A tryptophan, set between a histidine and a tyrosine on a helix, is the most distinctive residue of this site on PH0828, a putative gamma-glutamylcyclotransferase from Archaea. The binder is a helical miniprotein of 74 residues. All structures and outcomes here are computed from models of the interface, not measured.

Target sequence: MSYKEKSVRIAVYGTLRKGKPLHWYLKGAKFLGEDWIEGYQLYFEYLPYAVKGKGKLKVEVYEVDKETFERINEIEIGTGYRLVEVSTKFGKAFLWEWGSKPRGKRIKSGDFDEIR

Starting binder: NPPTVEELVREAEELVRVAYRMPKREFAEALWDLLMKREDLVQREGDAIPEEPWRRLVDLADRLLRIFNEFLRQ

Each design makes one substitution in the working design, meaning the best binder so far.

Does phenylalanine 68 to tryptophan raise, lower or preserve predicted binding? Phe68, on the binder's third helix, rests against target Tyr46 and Leu47.

Result: Lowers it. Trp68 touches the same pair, and binder Asn69 and Leu72 even gain contacts, so the contacts do not explain the loss.

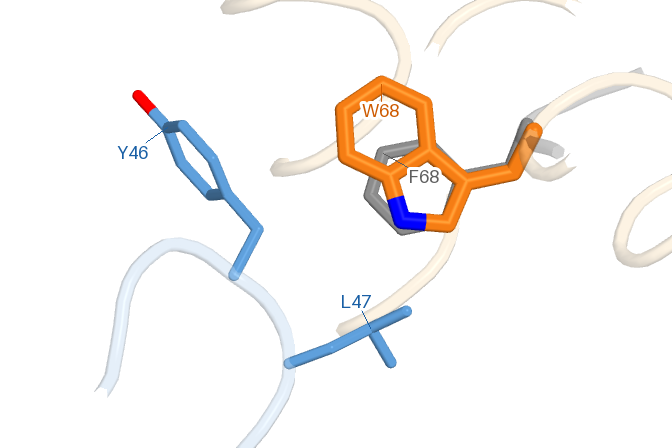
Phenylalanine 68 (gray) to tryptophan (orange), with target Tyr46 and Leu47 in blue. Throughout, dashed lines are the polar contacts of just the one model drawn; the discussion ignores those that don't recur across predictions.

Is leucine 72 to phenylalanine a favourable change? One turn along the helix, Leu72 touches target Leu47, and its backbone hydrogen-bonds to target Arg103.

Result: No, it is predicted to be unfavourable. Phe72 trades both contacts for target Tyr46, and binder Arg73 loses its hydrogen bond to target Gly78. The rigid ring probably cannot sit where leucine does.

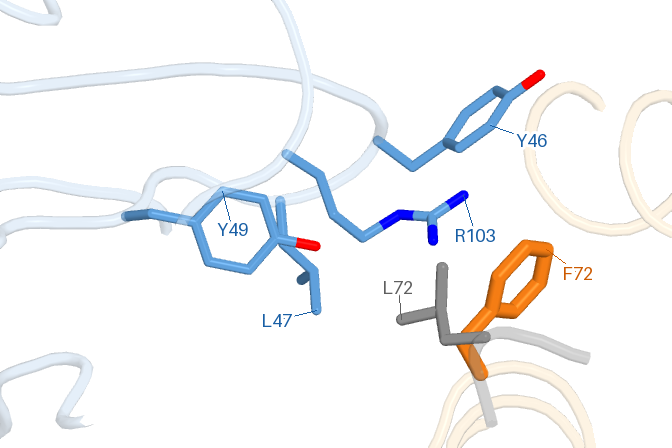
Leucine 72 to phenylalanine, with target Tyr46, Leu47, Tyr49 and Arg103.

Is leucine 35 to glutamine harmful or helpful to the complex? Leu35, on the binder's second helix, lies against target Pro21 and Leu22.

Result: Very harmful in the model. Gln35 keeps only Pro21, and binder Glu39 loses contacts with target Pro21, His23 and Trp24. A polar amide is likely a poor cover for this nonpolar patch.

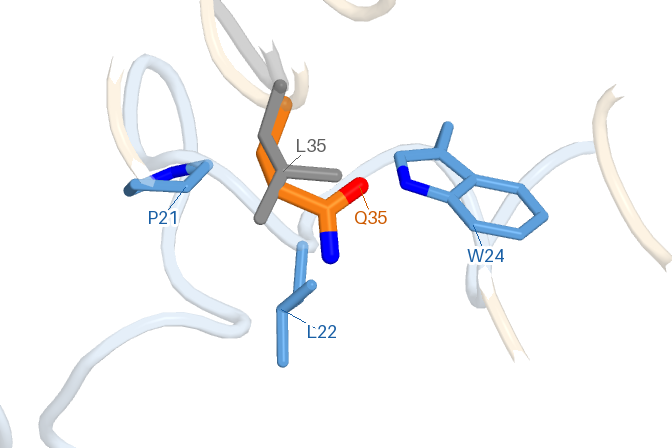
Leucine 35 to glutamine, with target Pro21, Leu22 and Trp24.

How does arginine 25 to leucine affect recognition of the target? Binder Arg25, on the second helix, leans on target Tyr46.

Result: Predicted recognition suffers. Leu25 still meets Tyr46, but binder Leu72 loses its backbone hydrogen bond to target Arg103. Arginine's reach and polar tip may suit the tyrosine better than a purely nonpolar group does.

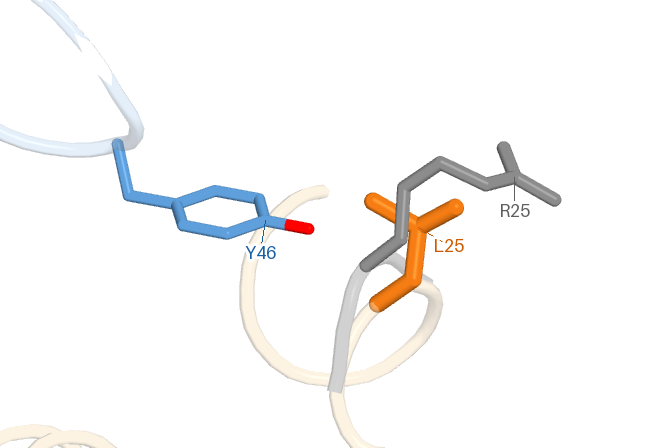
Arginine 25 to leucine, beside target Tyr46.

Does methionine 36 to tyrosine raise, lower or preserve predicted binding? Met36, on the binder's second helix, covers Lys20 and Pro21 in a target loop.

Result: Lowers it. Tyr36 keeps both and adds target Arg116, but neighbouring contacts rearrange, and binder Leu35 loses target Leu22. The ring may disturb packing that flexible methionine accommodates.

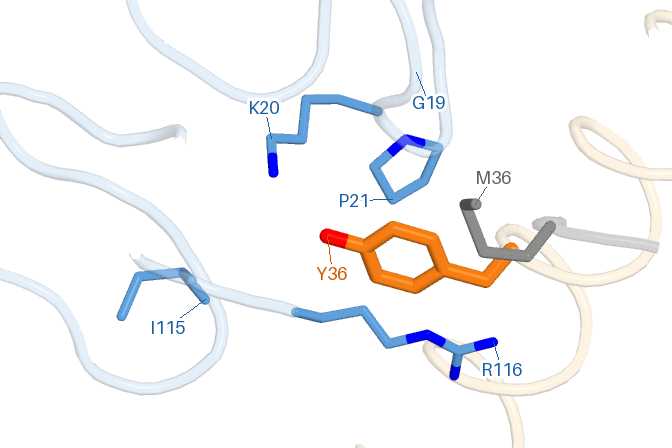
Methionine 36 to tyrosine, with target Lys20, Pro21 and Arg116.

Would you call tryptophan 32 to glutamine favourable? From the binder's second helix, Trp32 reaches target Pro21, Phe44, Phe112, Ile115 and Arg116.

Result: No, the prediction is strongly unfavourable. The binder can no longer be placed on the target with confidence, which suggests that it needs a substantial nonpolar side chain here. The starting binder remains the working design.

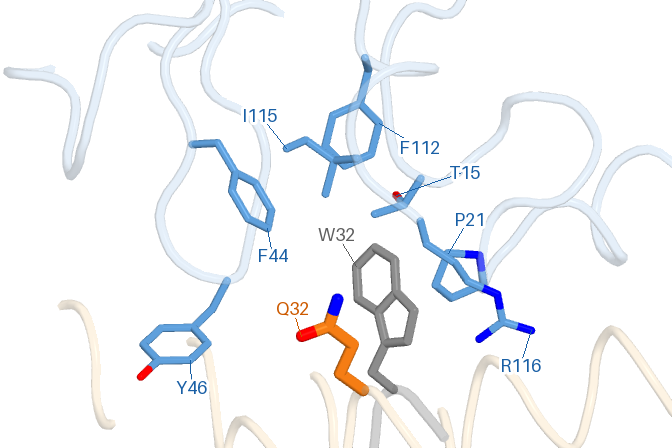
Tryptophan 32 to glutamine, with target Pro21, Phe44, Phe112, Ile115 and Arg116.

Is aspartate 62 to glutamate harmful or helpful? Asp62, on the binder's third helix, hydrogen-bonds to target Tyr25.

Result: Helpful in the model, and Glu62 enters the working design. It keeps the hydrogen bond, lies against Tyr25 and forms a salt bridge with target Arg71. In this setting, the extra methylene group appears to bring the carboxylate within reach of both partners.

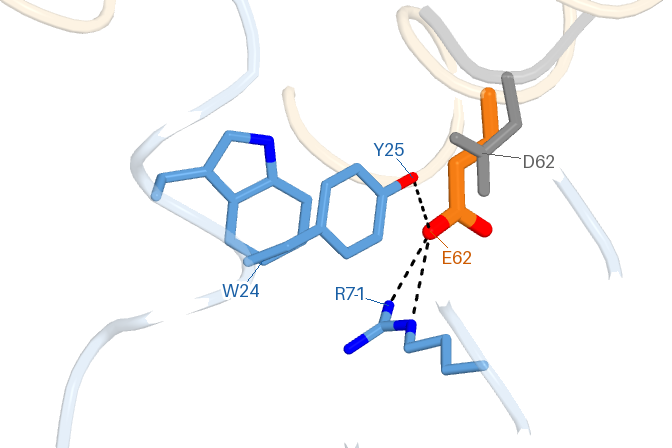
Aspartate 62 to glutamate, with target Trp24, Tyr25 and Arg71.

What does arginine 38 to methionine do to recognition? Arg38, on the binder's second helix, only grazes target Pro21, Leu22 and Trp24.

Result: Predicted recognition improves, and Met38 is carried forward. It settles against target Trp24, as does binder Leu35. Binder Val42 reaches target Lys27, and binder Asp59 pairs with target Arg71, although binder Ala28 and Trp32 shed contacts. An uncharged, flexible side chain probably lets the helix fit more closely around the target's indole ring.

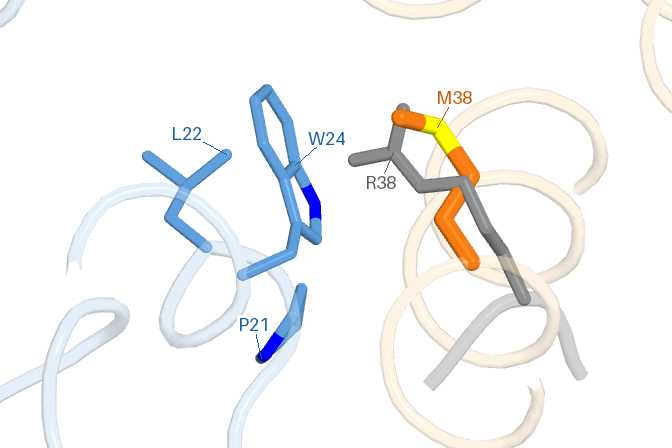
Arginine 38 to methionine, with target Pro21, Leu22 and Trp24.

Does aspartate 59 to tryptophan raise, lower or preserve predicted binding? Asp59, on the binder's third helix, now forms a salt bridge with target Arg71.

Result: Roughly preserves it, and the working design keeps Asp59. Trp59 finds no lasting contact with the target. The bridge seems dispensable, perhaps because binder Glu62 also pairs with that arginine.

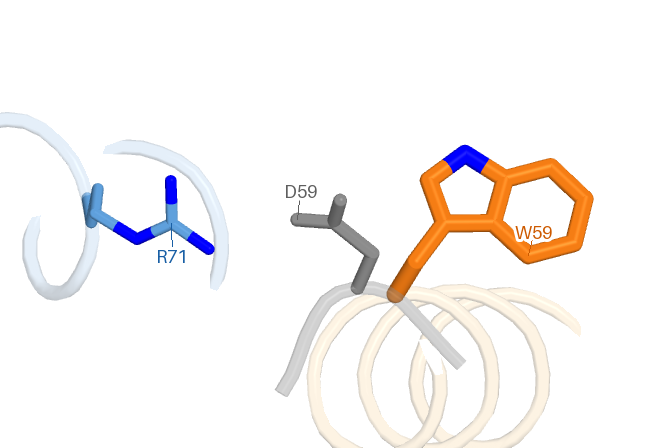
Aspartate 59 to tryptophan, with target Arg71.

Is tryptophan 32 to phenylalanine a favourable change? In the current working design, Trp32 touches target Thr15 and Pro21.

Result: Yes, it is predicted to be favourable, and Phe32 is kept. It retains Pro21, while binder Glu39 gains a hydrogen bond to the backbone of target Gly19 and binder Val42 meets target Trp24. The smaller ring may let the helix seat better while supplying the nonpolar surface that glutamine lacks.

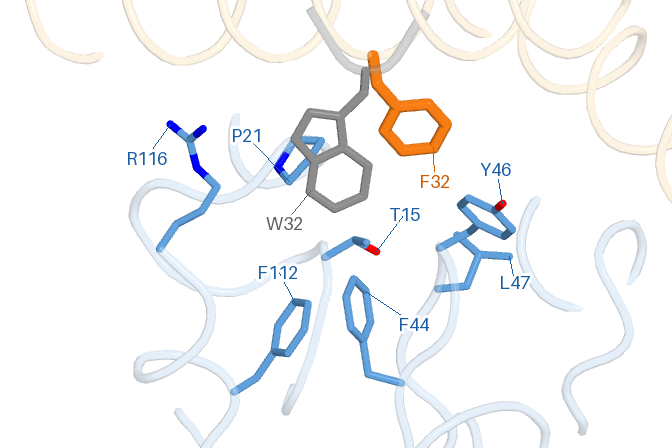
Tryptophan 32 to phenylalanine, with target Thr15, Pro21, Phe44 and Tyr46.

Is alanine 61 to glutamine harmful or helpful to the complex? Ala61, on the binder's third helix, sits against target Trp24.

Result: Very harmful in the model. Gln61 gives up Trp24 for a hydrogen bond to target Tyr25. Binder Leu35 also loses Trp24, and binder Phe32 moves from target Pro21 to target Tyr46 and Leu47. There is probably room for little more than a methyl group beside the tryptophan.

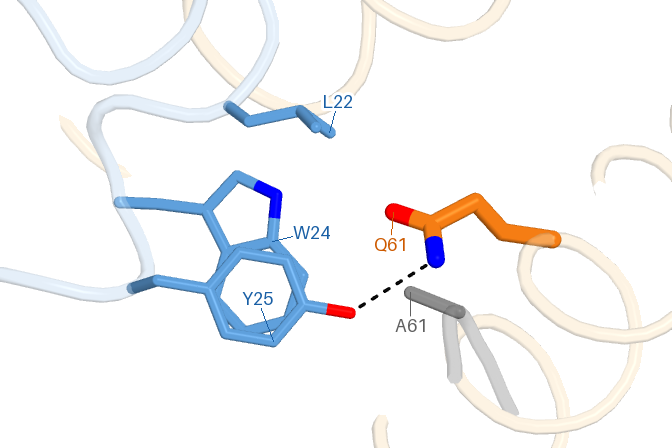
Alanine 61 to glutamine, with target Leu22, Trp24 and Tyr25.

How does glutamate 62 to leucine affect recognition? Binder Glu62 lies against target Tyr25 and Arg71, with a hydrogen bond to the first and a salt bridge to the second.

Result: Predicted recognition suffers greatly. The binder adopts a different pose, in which Leu62 touches target Ile75. Leucine can make neither polar interaction, so these likely help to position the binder.

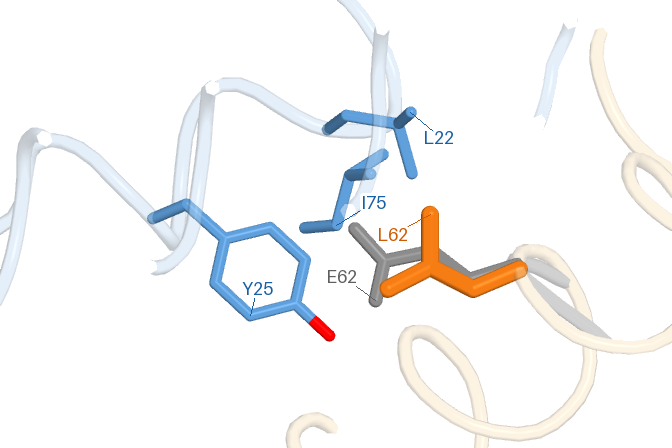
Glutamate 62 to leucine, with the old binder laid onto the new pose beside target Leu22, Tyr25 and Ile75.

Does arginine 73 to glutamine raise, lower or preserve predicted binding? Arg73, at the end of the binder's third helix, hydrogen-bonds to the backbone of target Gly78.

Result: Roughly preserves it, and Arg73 stays. Gln73 only brushes target Gly78 and Thr79. A hydrogen bond at the edge of the site may be worth little because water can take its place.

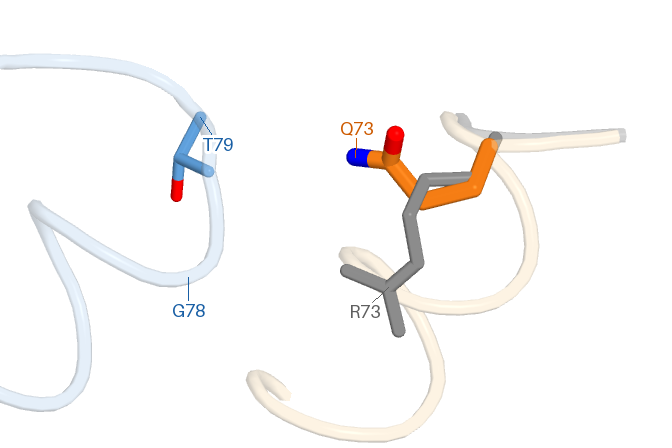
Arginine 73 to glutamine, with target Gly78 and Thr79.

Would you call glutamate 62 to aspartate favourable? This restores the binder's original residue where Glu62 engages target Tyr25 and Arg71.

Result: The prediction is about neutral, and Glu62 stays. Asp62 now hydrogen-bonds to Tyr25, lies against it and forms the Arg71 salt bridge that it lacks in the starting binder. With Met38 and Phe32 in place, the binder may sit so that the shorter acid reaches. Making the bridge seems to matter more than length.

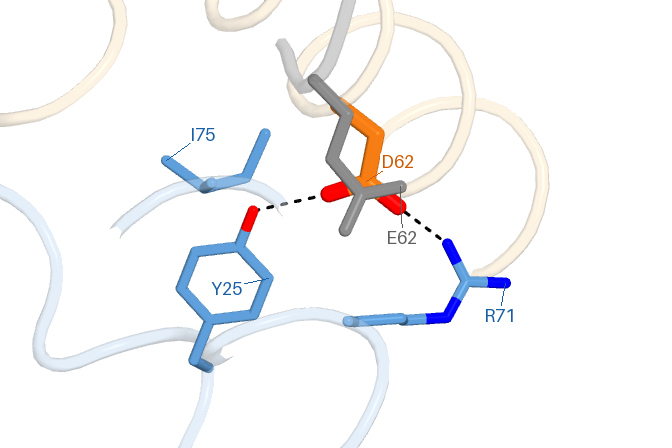
Glutamate 62 to aspartate, with target Tyr25, Arg71 and Ile75.

Is arginine 66 to proline harmful or helpful? Arg66, within the binder's third helix, makes only glancing contact with target Glu74 and Ile75.

Result: Harmful in the model. Pro66 has no stable target contact, binder Glu62 loses its packing against target Arg71, and binder Glu39 loses target Gly19. Proline cannot donate a backbone hydrogen bond and probably distorts the helix.

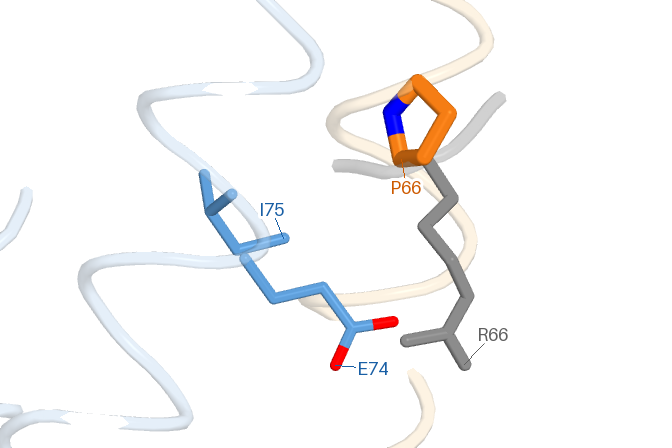
Arginine 66 to proline, with target Glu74 and Ile75.

What does phenylalanine 71 to arginine do to recognition? Phe71, on the binder's third helix, has no consistent contact with the target.

Result: Predicted recognition suffers. The new arginine has none either, yet binder Glu39 and Asn69 lose hydrogen bonds to the backbones of target Gly19 and Ile75, respectively. Direct contacts do not explain this; the phenylalanine may support the binder's own fold.

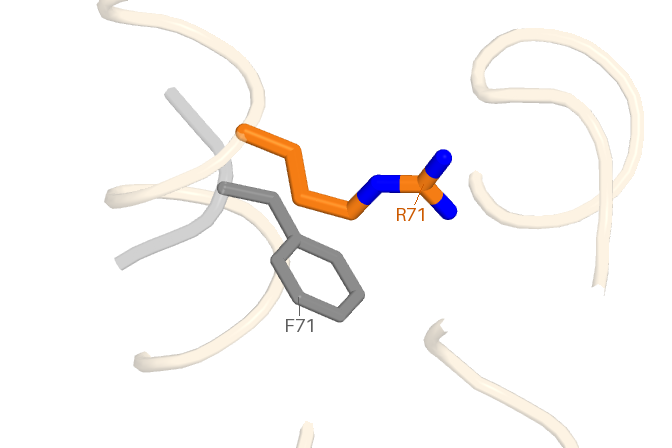
Phenylalanine 71 to arginine, with no target residue near enough to draw.

Does glutamate 62 to tryptophan raise, lower or preserve predicted binding? Binder Glu62 still links target Tyr25 and Arg71.

Result: Lowers it sharply. Trp62 hydrogen-bonds to Tyr25 and touches target Leu22, Tyr25 and Ile75, but the salt bridge is gone and the pose shifts. Binder Phe32 leaves target Pro21, and binder Leu35 leaves target Leu22 and Trp24. Lost charge and added bulk probably outweigh the new contacts.

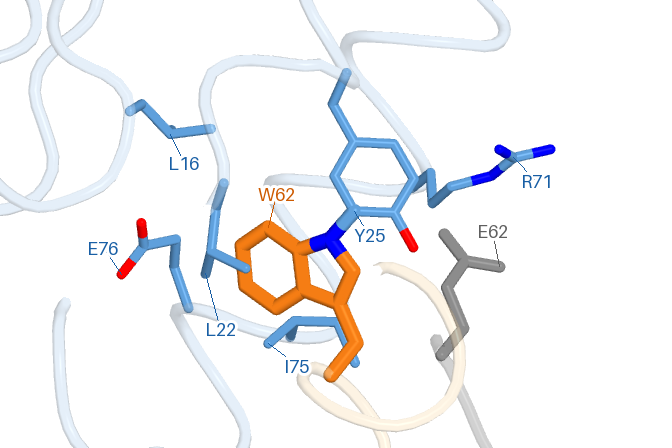
Glutamate 62 to tryptophan, with target Leu22, Tyr25, Arg71 and Ile75.

Is glutamate 39 to glycine a favourable change? Glu39, on the binder's second helix, hydrogen-bonds to the backbones of target Gly19 and Trp24 and touches target Gly19 and His23.

Result: It is predicted to be about neutral, and Glu39 stays. Gly39 scarcely reaches Trp24, and binder Phe68 loses target Leu47. The contacts do not explain so small an effect, though the cost of taking glutamate out of water may offset its hydrogen bonds.

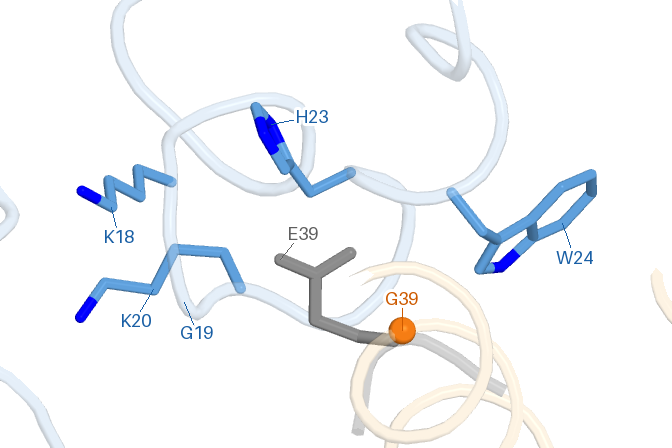
Glutamate 39 to glycine, with target Gly19, His23 and Trp24.

The best design overall carries aspartate 62 to glutamate, arginine 38 to methionine and tryptophan 32 to phenylalanine. It is predicted to be far better than the starting binder, and its interface is modelled with confidence.

Final binder: NPPTVEELVREAEELVRVAYRMPKREFAEALFDLLMKMEDLVQREGDAIPEEPWRRLVDLAERLLRIFNEFLRQ

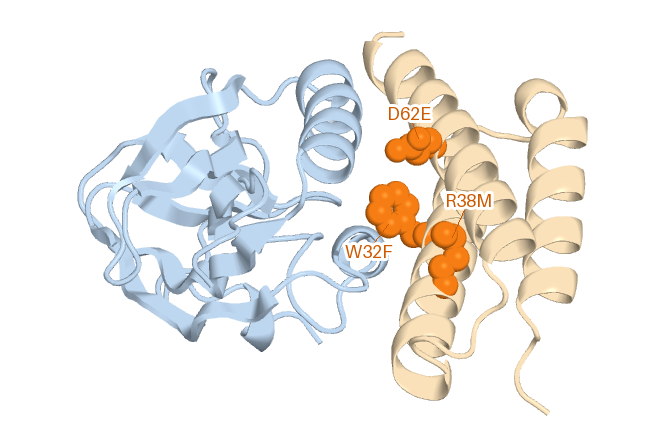
The whole final complex, with the target in pale blue, the binder in pale orange and the side chains that differ from the start as orange spheres.

The predictions favour a close nonpolar fit around target Pro21, Leu22 and Trp24. Binder Leu35, Met38, Val42, Trp54, Val58, Ala61 and Leu65 surround the tryptophan, while binder Phe32, Leu35 and Met36 cover the proline. Among the residues tried, the preferences are phenylalanine at binder position 32, leucine at 35, methionine at 36 and 38, and a small alanine at 61.

They also favour an acid at binder position 62 that reaches both target Tyr25 and Arg71. Glutamate does so in both settings tested, and aspartate only in the later one. The polar contacts of binder Glu39, Asp59 and Arg73 can each be given up at little predicted cost.

The substitutions to avoid most in the binder are glutamine at 32, 35 or 61 and leucine or tryptophan at 62. The predictions also go against larger aromatic side chains at 36, 68 and 72, leucine at 25, proline at 66 and arginine at 71, even though the last two positions hardly meet the target.